# Side-chain swaps in a nanobody against a PRC-barrel protein

The target is a PRC-barrel domain-containing protein from Gammaproteobacteria.

Target sequence: MQHNEKWRLQDLLGKAILNNRHQLLGHIVDVEIVPDDGRINFVELQIDDAKPARSVFVPWTQISVDIAGSKLTAPFGLRFLRSISQPRD

Starting nanobody, numbered sequentially: QVQLQESGGGLVQAGGSLRLSCAKSGRRAFIFELGWFRQAPGKEREFVAAINLLDETTNYADSVKGRFTILRDKGMNTAYLQMNSLEPEDTAVYYCAAEGLNGYGTPGWSFWGQGTQVTVSS

Folding the sequences together gives this model.
């Protein structure tokens, strides 16, 4: 079962990113796109529900995509992401 | 973009102390380490100290071990370099720097401040 699935930006926003230990890292709330070729540079990952919420910009190349399972994973620990996070604008 | 701003440089006599501060602002970067570099006239820029943002482990150039201490304030995006027992050979422009991953996932010291002059007189 191999489908050539395409995602719209609205499909990407809100997606969870997990780590390799199946822990939830956060949800995508924004995407930085390079206009020259349309590639994704960073995603903004919201990591908590504080006011304002804290987030991290994660390079897309660090995110593994499992199209069949609609899963996104990244190789980071929760404490690490929290330690480099900043309040959202 | 991420911006770094140093402060605390100046003139000090040998044996004296200075504390440099580095404020980080901006959010569109993946940064995992903060550090200090320096460049004396006519010399290449050299590493001084770094602190890992995950576990706060530190690393120092041999020439400053035991004299310099790097710290960061977890509540604020601020790094400090405490410089004790300063010698004339420590005279340089000191740069705050941040090590991160770029958009392709490649690590590098990608963000730099403008530098602050430290001058140690005899």
């Amino acid at each position: 079962m191999q489908h050539n699935e395409k995602w719209r930006l609205q499909d990407l926003l809100g997606k969870a990113i997990l780590n390799n230990r199946h822990q939830l890292l956060g949800h995508i709330v924004d995407v930085e796109i390079v206009p020259d070729d349309g590639r994704i540079n960073f995603v903004e990952l919201q990591i908590d529900d504080a006011k304002p919420a804290r987030s991290v910009f994660v390079p897309w190349t660090q995110i593994s995509v499992d199209i069949a399972g609609s899963k996104l994973t990244a190789p980071f620990g929760l404490r690490f992401l929290r330690s480099i996070s900043q309040p959202r604008d | 973009q991420v911006q770094l701003q140093e402060s605390g440089g100046g003139l000090v006599q040998a044996g004296g102390s200075l504390r440099l501060s580095c404020a980080k602002s901006g959010r569109r970067a993946f940064i995992f380490e903060l550090g200090w570099f320096r460049q004396a006239p006519g010399k290449e820029r050299e590493f001084v100290a770094a602190i890992n943002l995950l576990d706060e482990t530190t690393n120092y150039a041999d020439s400053v071990k035991g004299r310099f201490t790097i710290l960061r304030d977890k509540g604020m995006n601020t790094a400090y370099l405490q410089m004790n027992s300063l010698e004339p050979e420590d005279t340089a422009v000191y740069y705050c720097a941040a090590e991160g991953l770029n958009g392709y996932g490649t690590p590098g010291w990608s963000f730099w401040g403008q530098g602050t002059q430290v001058t140690v007189s005899s």

All structures and binding outcomes here came from computation, and none was measured.

## The CDR1 arginines and the CDR3 loop

The thing to know about the first mutant, R28K with Y104F, is that it weakened the predicted interaction. In CDR1, the binder's R28 had formed a salt bridge with target E32 and rested against target F57, whereas lysine kept only the packing. In CDR3, phenylalanine still lay against target R39 but lacked tyrosine's hydroxyl, and hydrogen bonds to target R39 and T61 disappeared. Either swap could have been responsible.

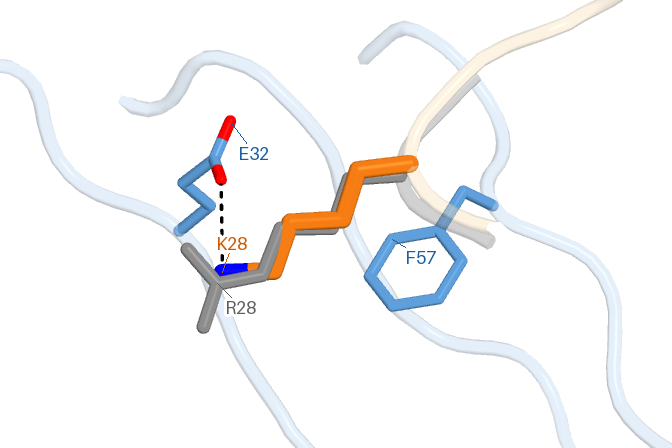
R28K beside target E32 and F57, with the old side chain gray, the new one orange and target residues blue. The close-ups each come from a single predicted structure, whose polar contacts are dashed; the discussion ignores those that don't recur across predictions.

Predicted binding, given R27K and I31L in CDR1, stayed about level. Lysine gave up arginine's salt bridges to target E44 and D89 and its contacts with S55 and F57, but held on to Q86 and P87. It also avoided a close approach to the positive target R88, which may have offset the losses. Binder position 31 only grazed target I84 either way. The starting sequence remained the working design.

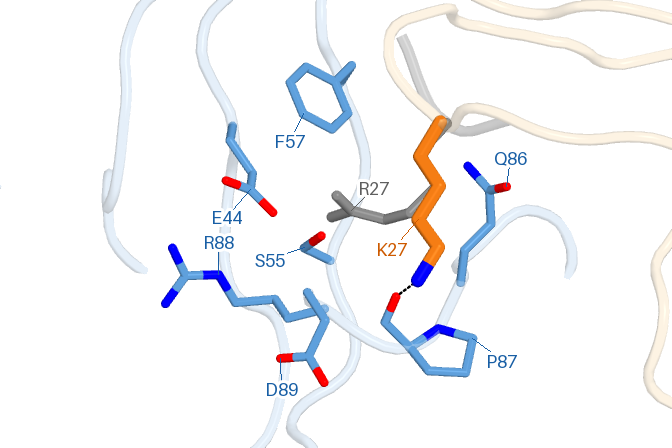
R27K among target E44, S55, F57, Q86, P87, R88 and D89.

Modelling placed G103S with Y104V below the working design. The new CDR3 serine gained hydrogen bonds to target N41 and T61, but valine lost both the packing and the hydrogen bond that tyrosine had made with target R39. As in the first mutant, a setback accompanied removal of the tyrosine, though neither mutant isolated it.

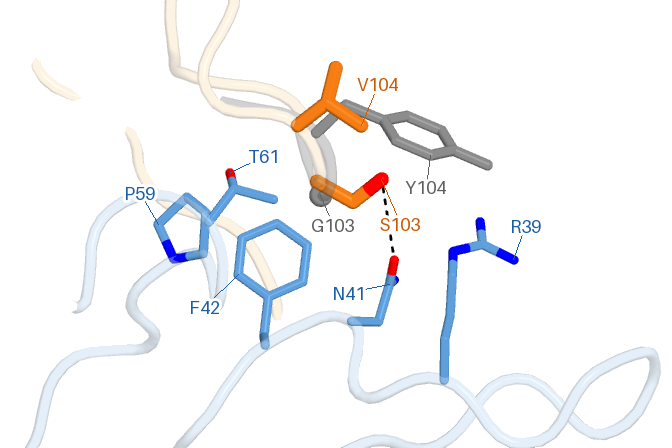
G103S and Y104V near target R39, N41 and T61.

The computed outcome of L101V with G105L, also in CDR3, was a large loss. The shorter valine gave up leucine's packing against target P59 and Q62. Backbone hydrogen bonds from binder positions 104 and 105 to target T61 vanished too. Glycine permits backbone shapes that leucine disfavors, so the loop may have been unable to settle as before.

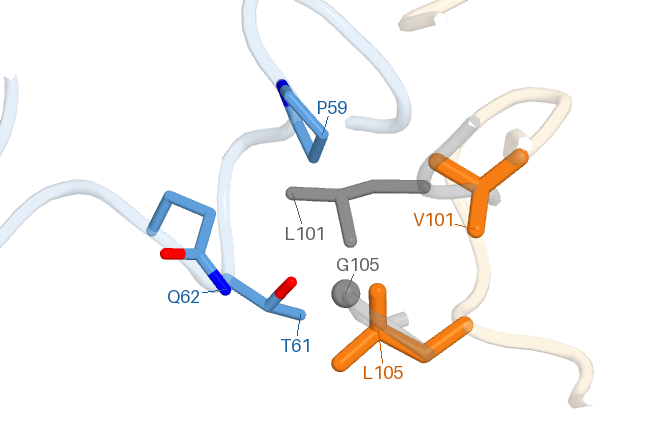
L101V and G105L with target P59, T61 and Q62.

L34V in CDR1 with N102D in CDR3 left the predicted interaction essentially alone. Binder position 34 had no lasting contact with the target, and position 102 merely brushed target F42 and P59 before and after. Such peripheral sites apparently tolerated modest changes, and the working design stayed as it was.

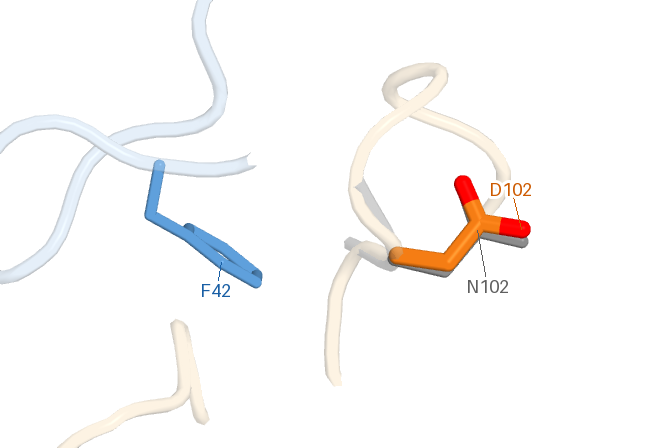
N102D next to target F42.

## The target's hydrophobic patch and the loops around it

Predicted binding, given I31Q in CDR1 and L53Y in CDR2, dropped sharply. The binder's L53 had leaned on target I84 and hydrogen-bonded through its backbone to S83, while I31 had just reached target I84. Both swaps brought polar groups toward a greasy surface, but the mutant could not be placed reliably on the target, so no new contacts were available to explain the loss.

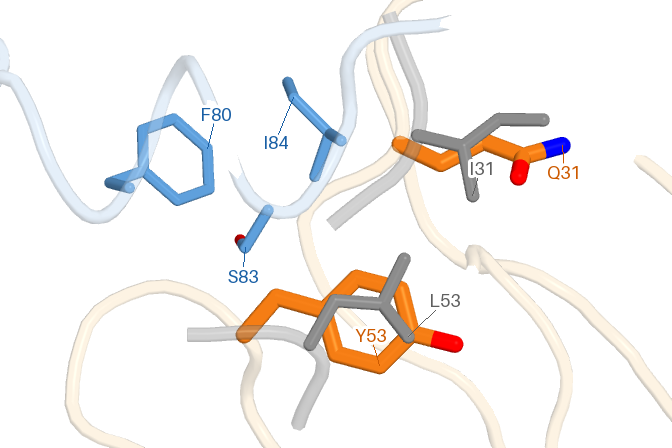
L53Y and I31Q near target F80, S83 and I84.

G103M, alone in CDR3, was computed to fall below the working design. Methionine packed against target R39 and made a backbone hydrogen bond to T61. However, the binder's Y104 stopped packing on R39, and its L53 lost hold of target S83 and I84. The added bulk seemed to displace a neighbor and shift the binder, so a new contact did not amount to a net gain.

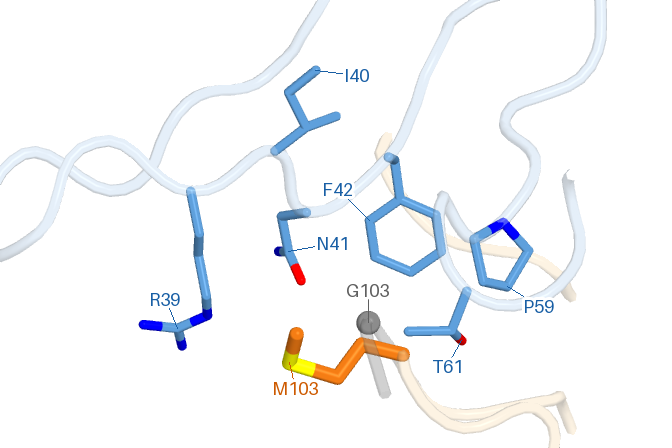
G103M among target R39, N41, F42, P59 and T61.

The modelled outcome of L53F with L54M in CDR2 was an improvement, and this mutant became the working design. Phenylalanine lost the backbone hydrogen bond to target S83, but kept the packing on I84 and added F80. Flexible methionine kept target F80 and reached F76 as well. Fuller coverage of this hydrophobic patch was the likely benefit, with the credit belonging to the pair.

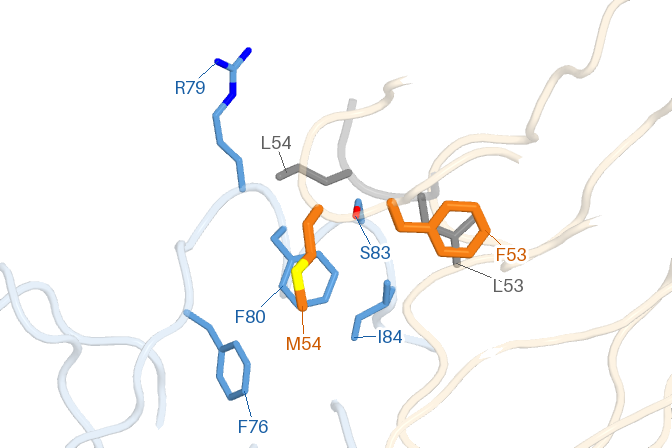
L53F and L54M against target F76, F80 and I84.

## CDR1 along the target's strands, with CDR2 and CDR3 alongside

The thing to know about R28V is that it weakened the predicted interaction. Valine still packed against target F57 but could not form the salt bridge with target E32. This single swap suggested that the charge pair mattered. Since lysine had also failed to form it, arginine's reach and broad charged tip probably counted along with its charge.

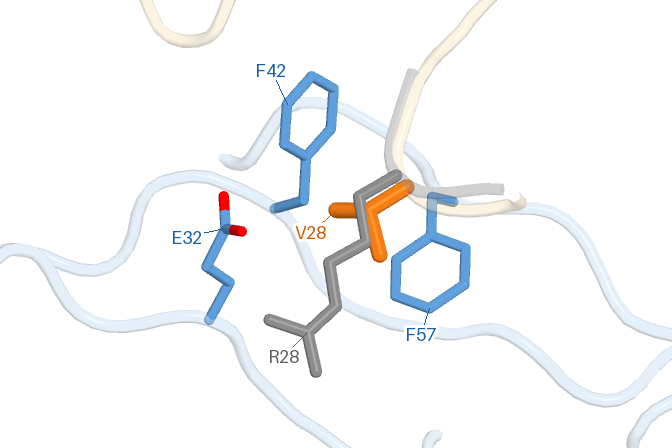
R28V with target E32, F42 and F57.

Predicted binding, given R27N and A29V, dropped. The short, neutral asparagine lost the salt bridge to target E44 and the hydrogen bonds to S55 and P87, and only skimmed F57 and Q86. Binder position 29 stayed in marginal contact with target F42 and F57. Lysine had been tolerated at 27 without the salt bridge, so a long side chain able to reach the target's terminal loop may have mattered more, although A29V could also have contributed.

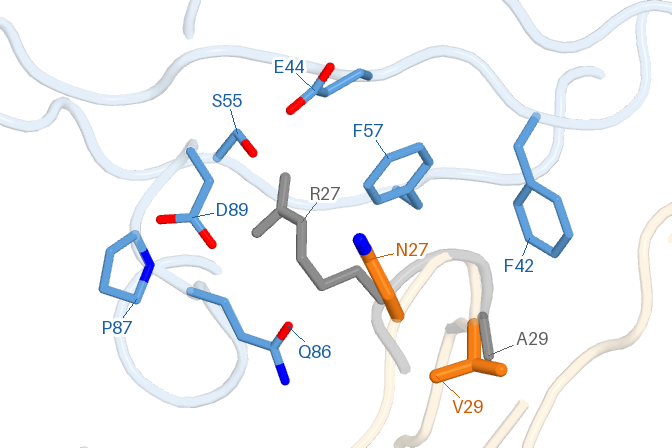
R27N and A29V near target F42, E44, S55, F57, Q86 and P87.

Modelling put G26E in CDR1 with F53T in CDR2 far below the working design. Glutamate found no stable partner where glycine had brushed target Q86. Threonine, small and polar, hardly reached target F80 and I84, and the binder's F32 also came away from F80. Uncovering the hydrophobic patch was a plausible cause, though the second swap prevented a firm assignment.

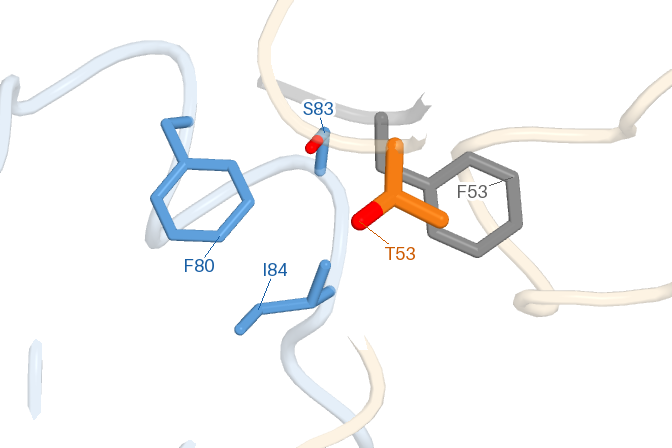
F53T facing target F80, S83 and I84.

The computed outcome of L101F in CDR3 was a loss. Phenylalanine packed against target P59 and Q62 just as leucine had, and the binder's F30 even gained contact with target L81. The contacts did not explain the result, though a rigid ring may have fitted this spot less well than an aliphatic chain.

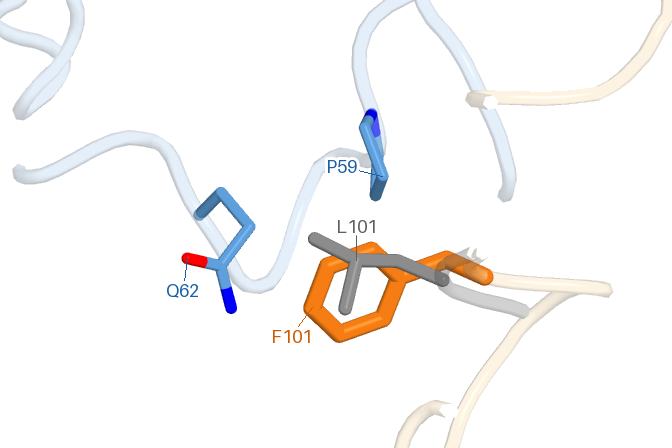
L101F beside target P59 and Q62.

R28S with F30Y greatly weakened the predicted interaction, and no dependable bound arrangement emerged. Serine removed the arginine that had paired with target E32. The binder's F30 had nestled among target V58, P59, F76, F80 and I84, where an added hydroxyl would probably be costly to bury. The loss exceeded that from R28V alone, which hinted at a role for F30Y without proving one.

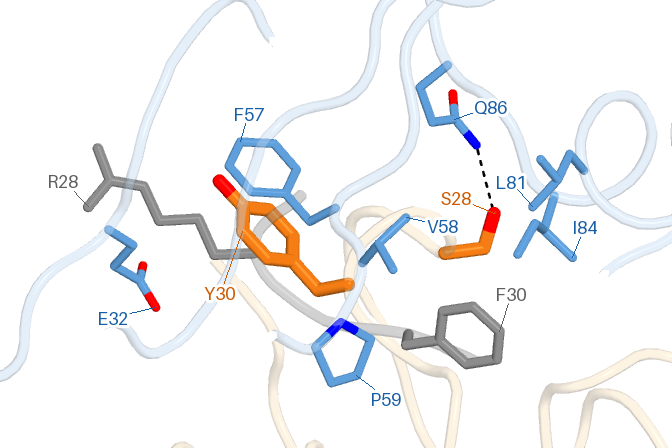
F30Y and R28S near target E32, F57, V58, P59 and I84.

## CDR3 and the margins of the interface

Predicted binding, given G100S and L101I in CDR3, rose, and both swaps entered the working design. Binder position 100 made no persistent target contact, and isoleucine met the same target P59 and Q62 as leucine. The contacts therefore offered no explanation. Replacing glycine and adding a β-branched residue could both have restrained the loop in a useful shape.

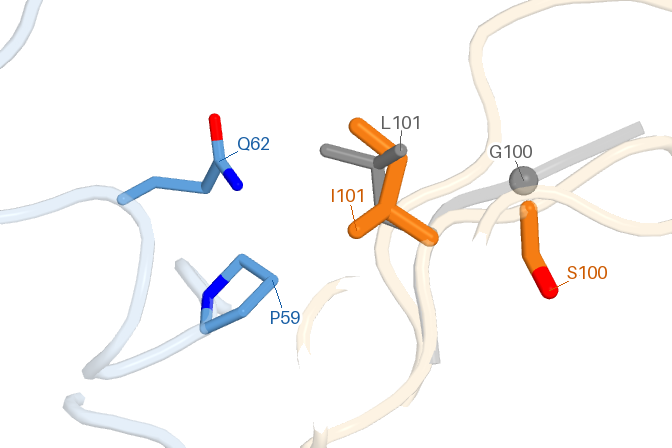
L101I and G100S with target P59 and Q62.

G26L in CDR1 with E56D in CDR2 came out below the working design in the model. Aspartate preserved glutamate's salt bridge to target R79, and leucine gained packing on target Q86. Yet the binder's framework K24 lost its hydrogen bond to Q86, and its R27 lost those to target S55 and P87. Binder R72 also came close to the like-charged target R79. Leucine may have crowded out its neighbors' polar contacts.

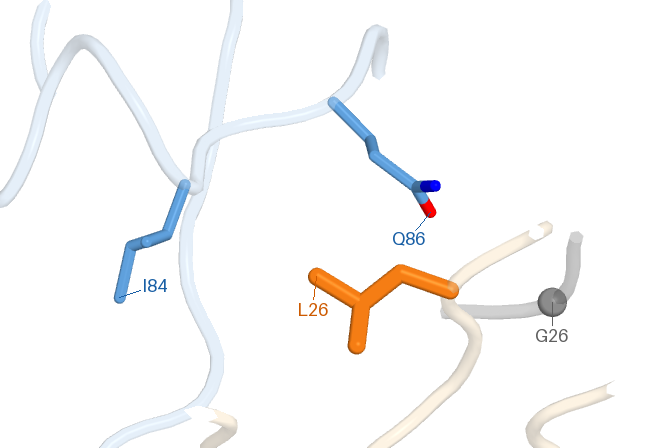
G26L near target I84 and Q86, with the old binder laid onto the new pose.

The computed outcome of E99R with I101L was no clear change, so neither was kept. The charge reversal fell at a CDR3 position without regular target contact, and the restored leucine again packed on target P59 and Q62. Leucine and isoleucine thus looked similarly acceptable, unless the two swaps had cancelled each other.

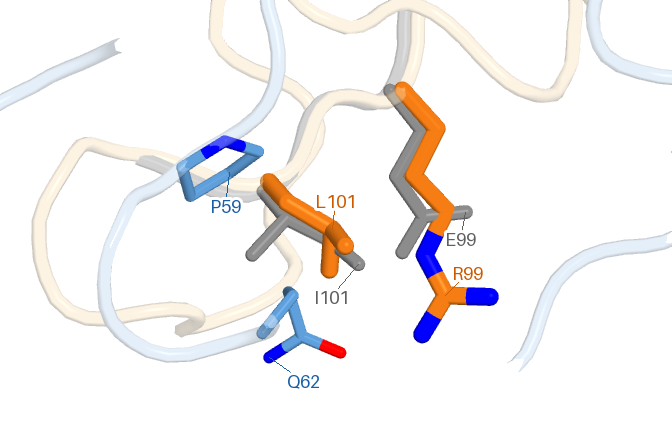
I101L and E99R with target P59 and Q62.

The thing to know about P107I is that it strengthened the predicted interaction, and it joined the working design. Neither proline nor isoleucine at this CDR3 position held any contact with the target, so the effect was presumably indirect. Removing proline's backbone constraint may have let the loop sit more comfortably.

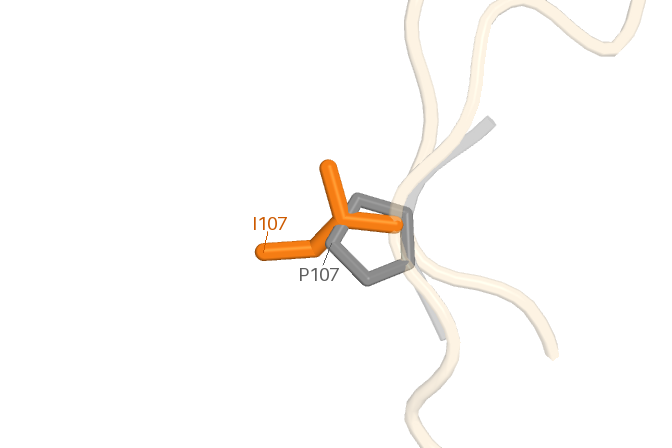
P107I, with no target residue close enough to be drawn.

Predicted binding, given A29W in CDR1, dropped steeply. Despite its size, tryptophan made only the glancing contact with target F42 and F57 that alanine had. Meanwhile, the binder's K24 lost its hydrogen bond to target Q86, its G105 lost the one to target T61, and its F30 left target V56. The ring probably disturbed how the binder was seated.

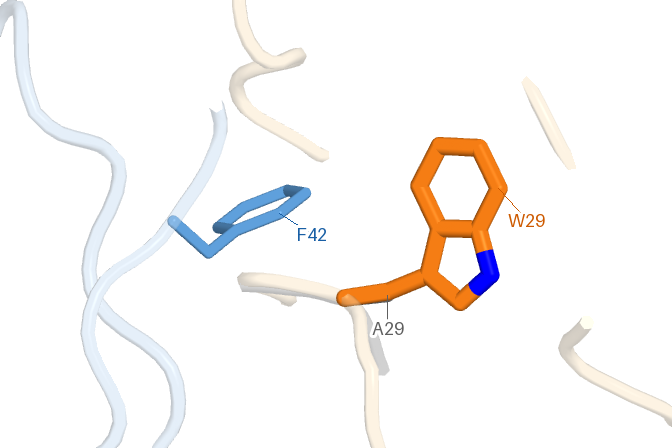
A29W next to target F42.

## What the target wants

The best design carried L53F, L54M, G100S, L101I and P107I. It was predicted to bind far better than the start, with a confidently modelled interface.

Final sequence: QVQLQESGGGLVQAGGSLRLSCAKSGRRAFIFELGWFRQAPGKEREFVAAINFMDETTNYADSVKGRFTILRDKGMNTAYLQMNSLEPEDTAVYYCAAESINGYGTIGWSFWGQGTQVTVSS

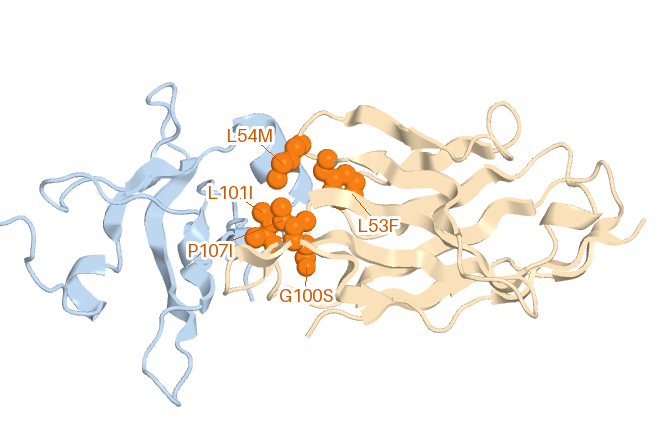
The final complex, with the target pale blue, the binder pale orange and side chains that differ from the start as orange spheres.

The predictions favored large, nonpolar side chains over the target's F76, F80 and I84 patch, supplied by binder F30, F32, F53 and M54. Beside it, they favored arginine at binder position 28 to pair with target E32, and a long, basic residue at 27 to reach target Q86 and P87. In CDR3, they favored isoleucine or leucine at 101 against target P59 and Q62, and tyrosine at 104 against target R39. Glycines at 103 and 105 offered backbone hydrogen bonds to target R39 and T61, while isoleucine at 107 seemed to help indirectly.

The predictions argued against bulk at binder positions 29 and 103, an aromatic ring at 101, and losing the salt bridge from 28. Less certainly, because these swaps came in pairs, they also argued against hydroxyl-bearing residues at 30 or 53 and against replacing the glycines at 26 or 105.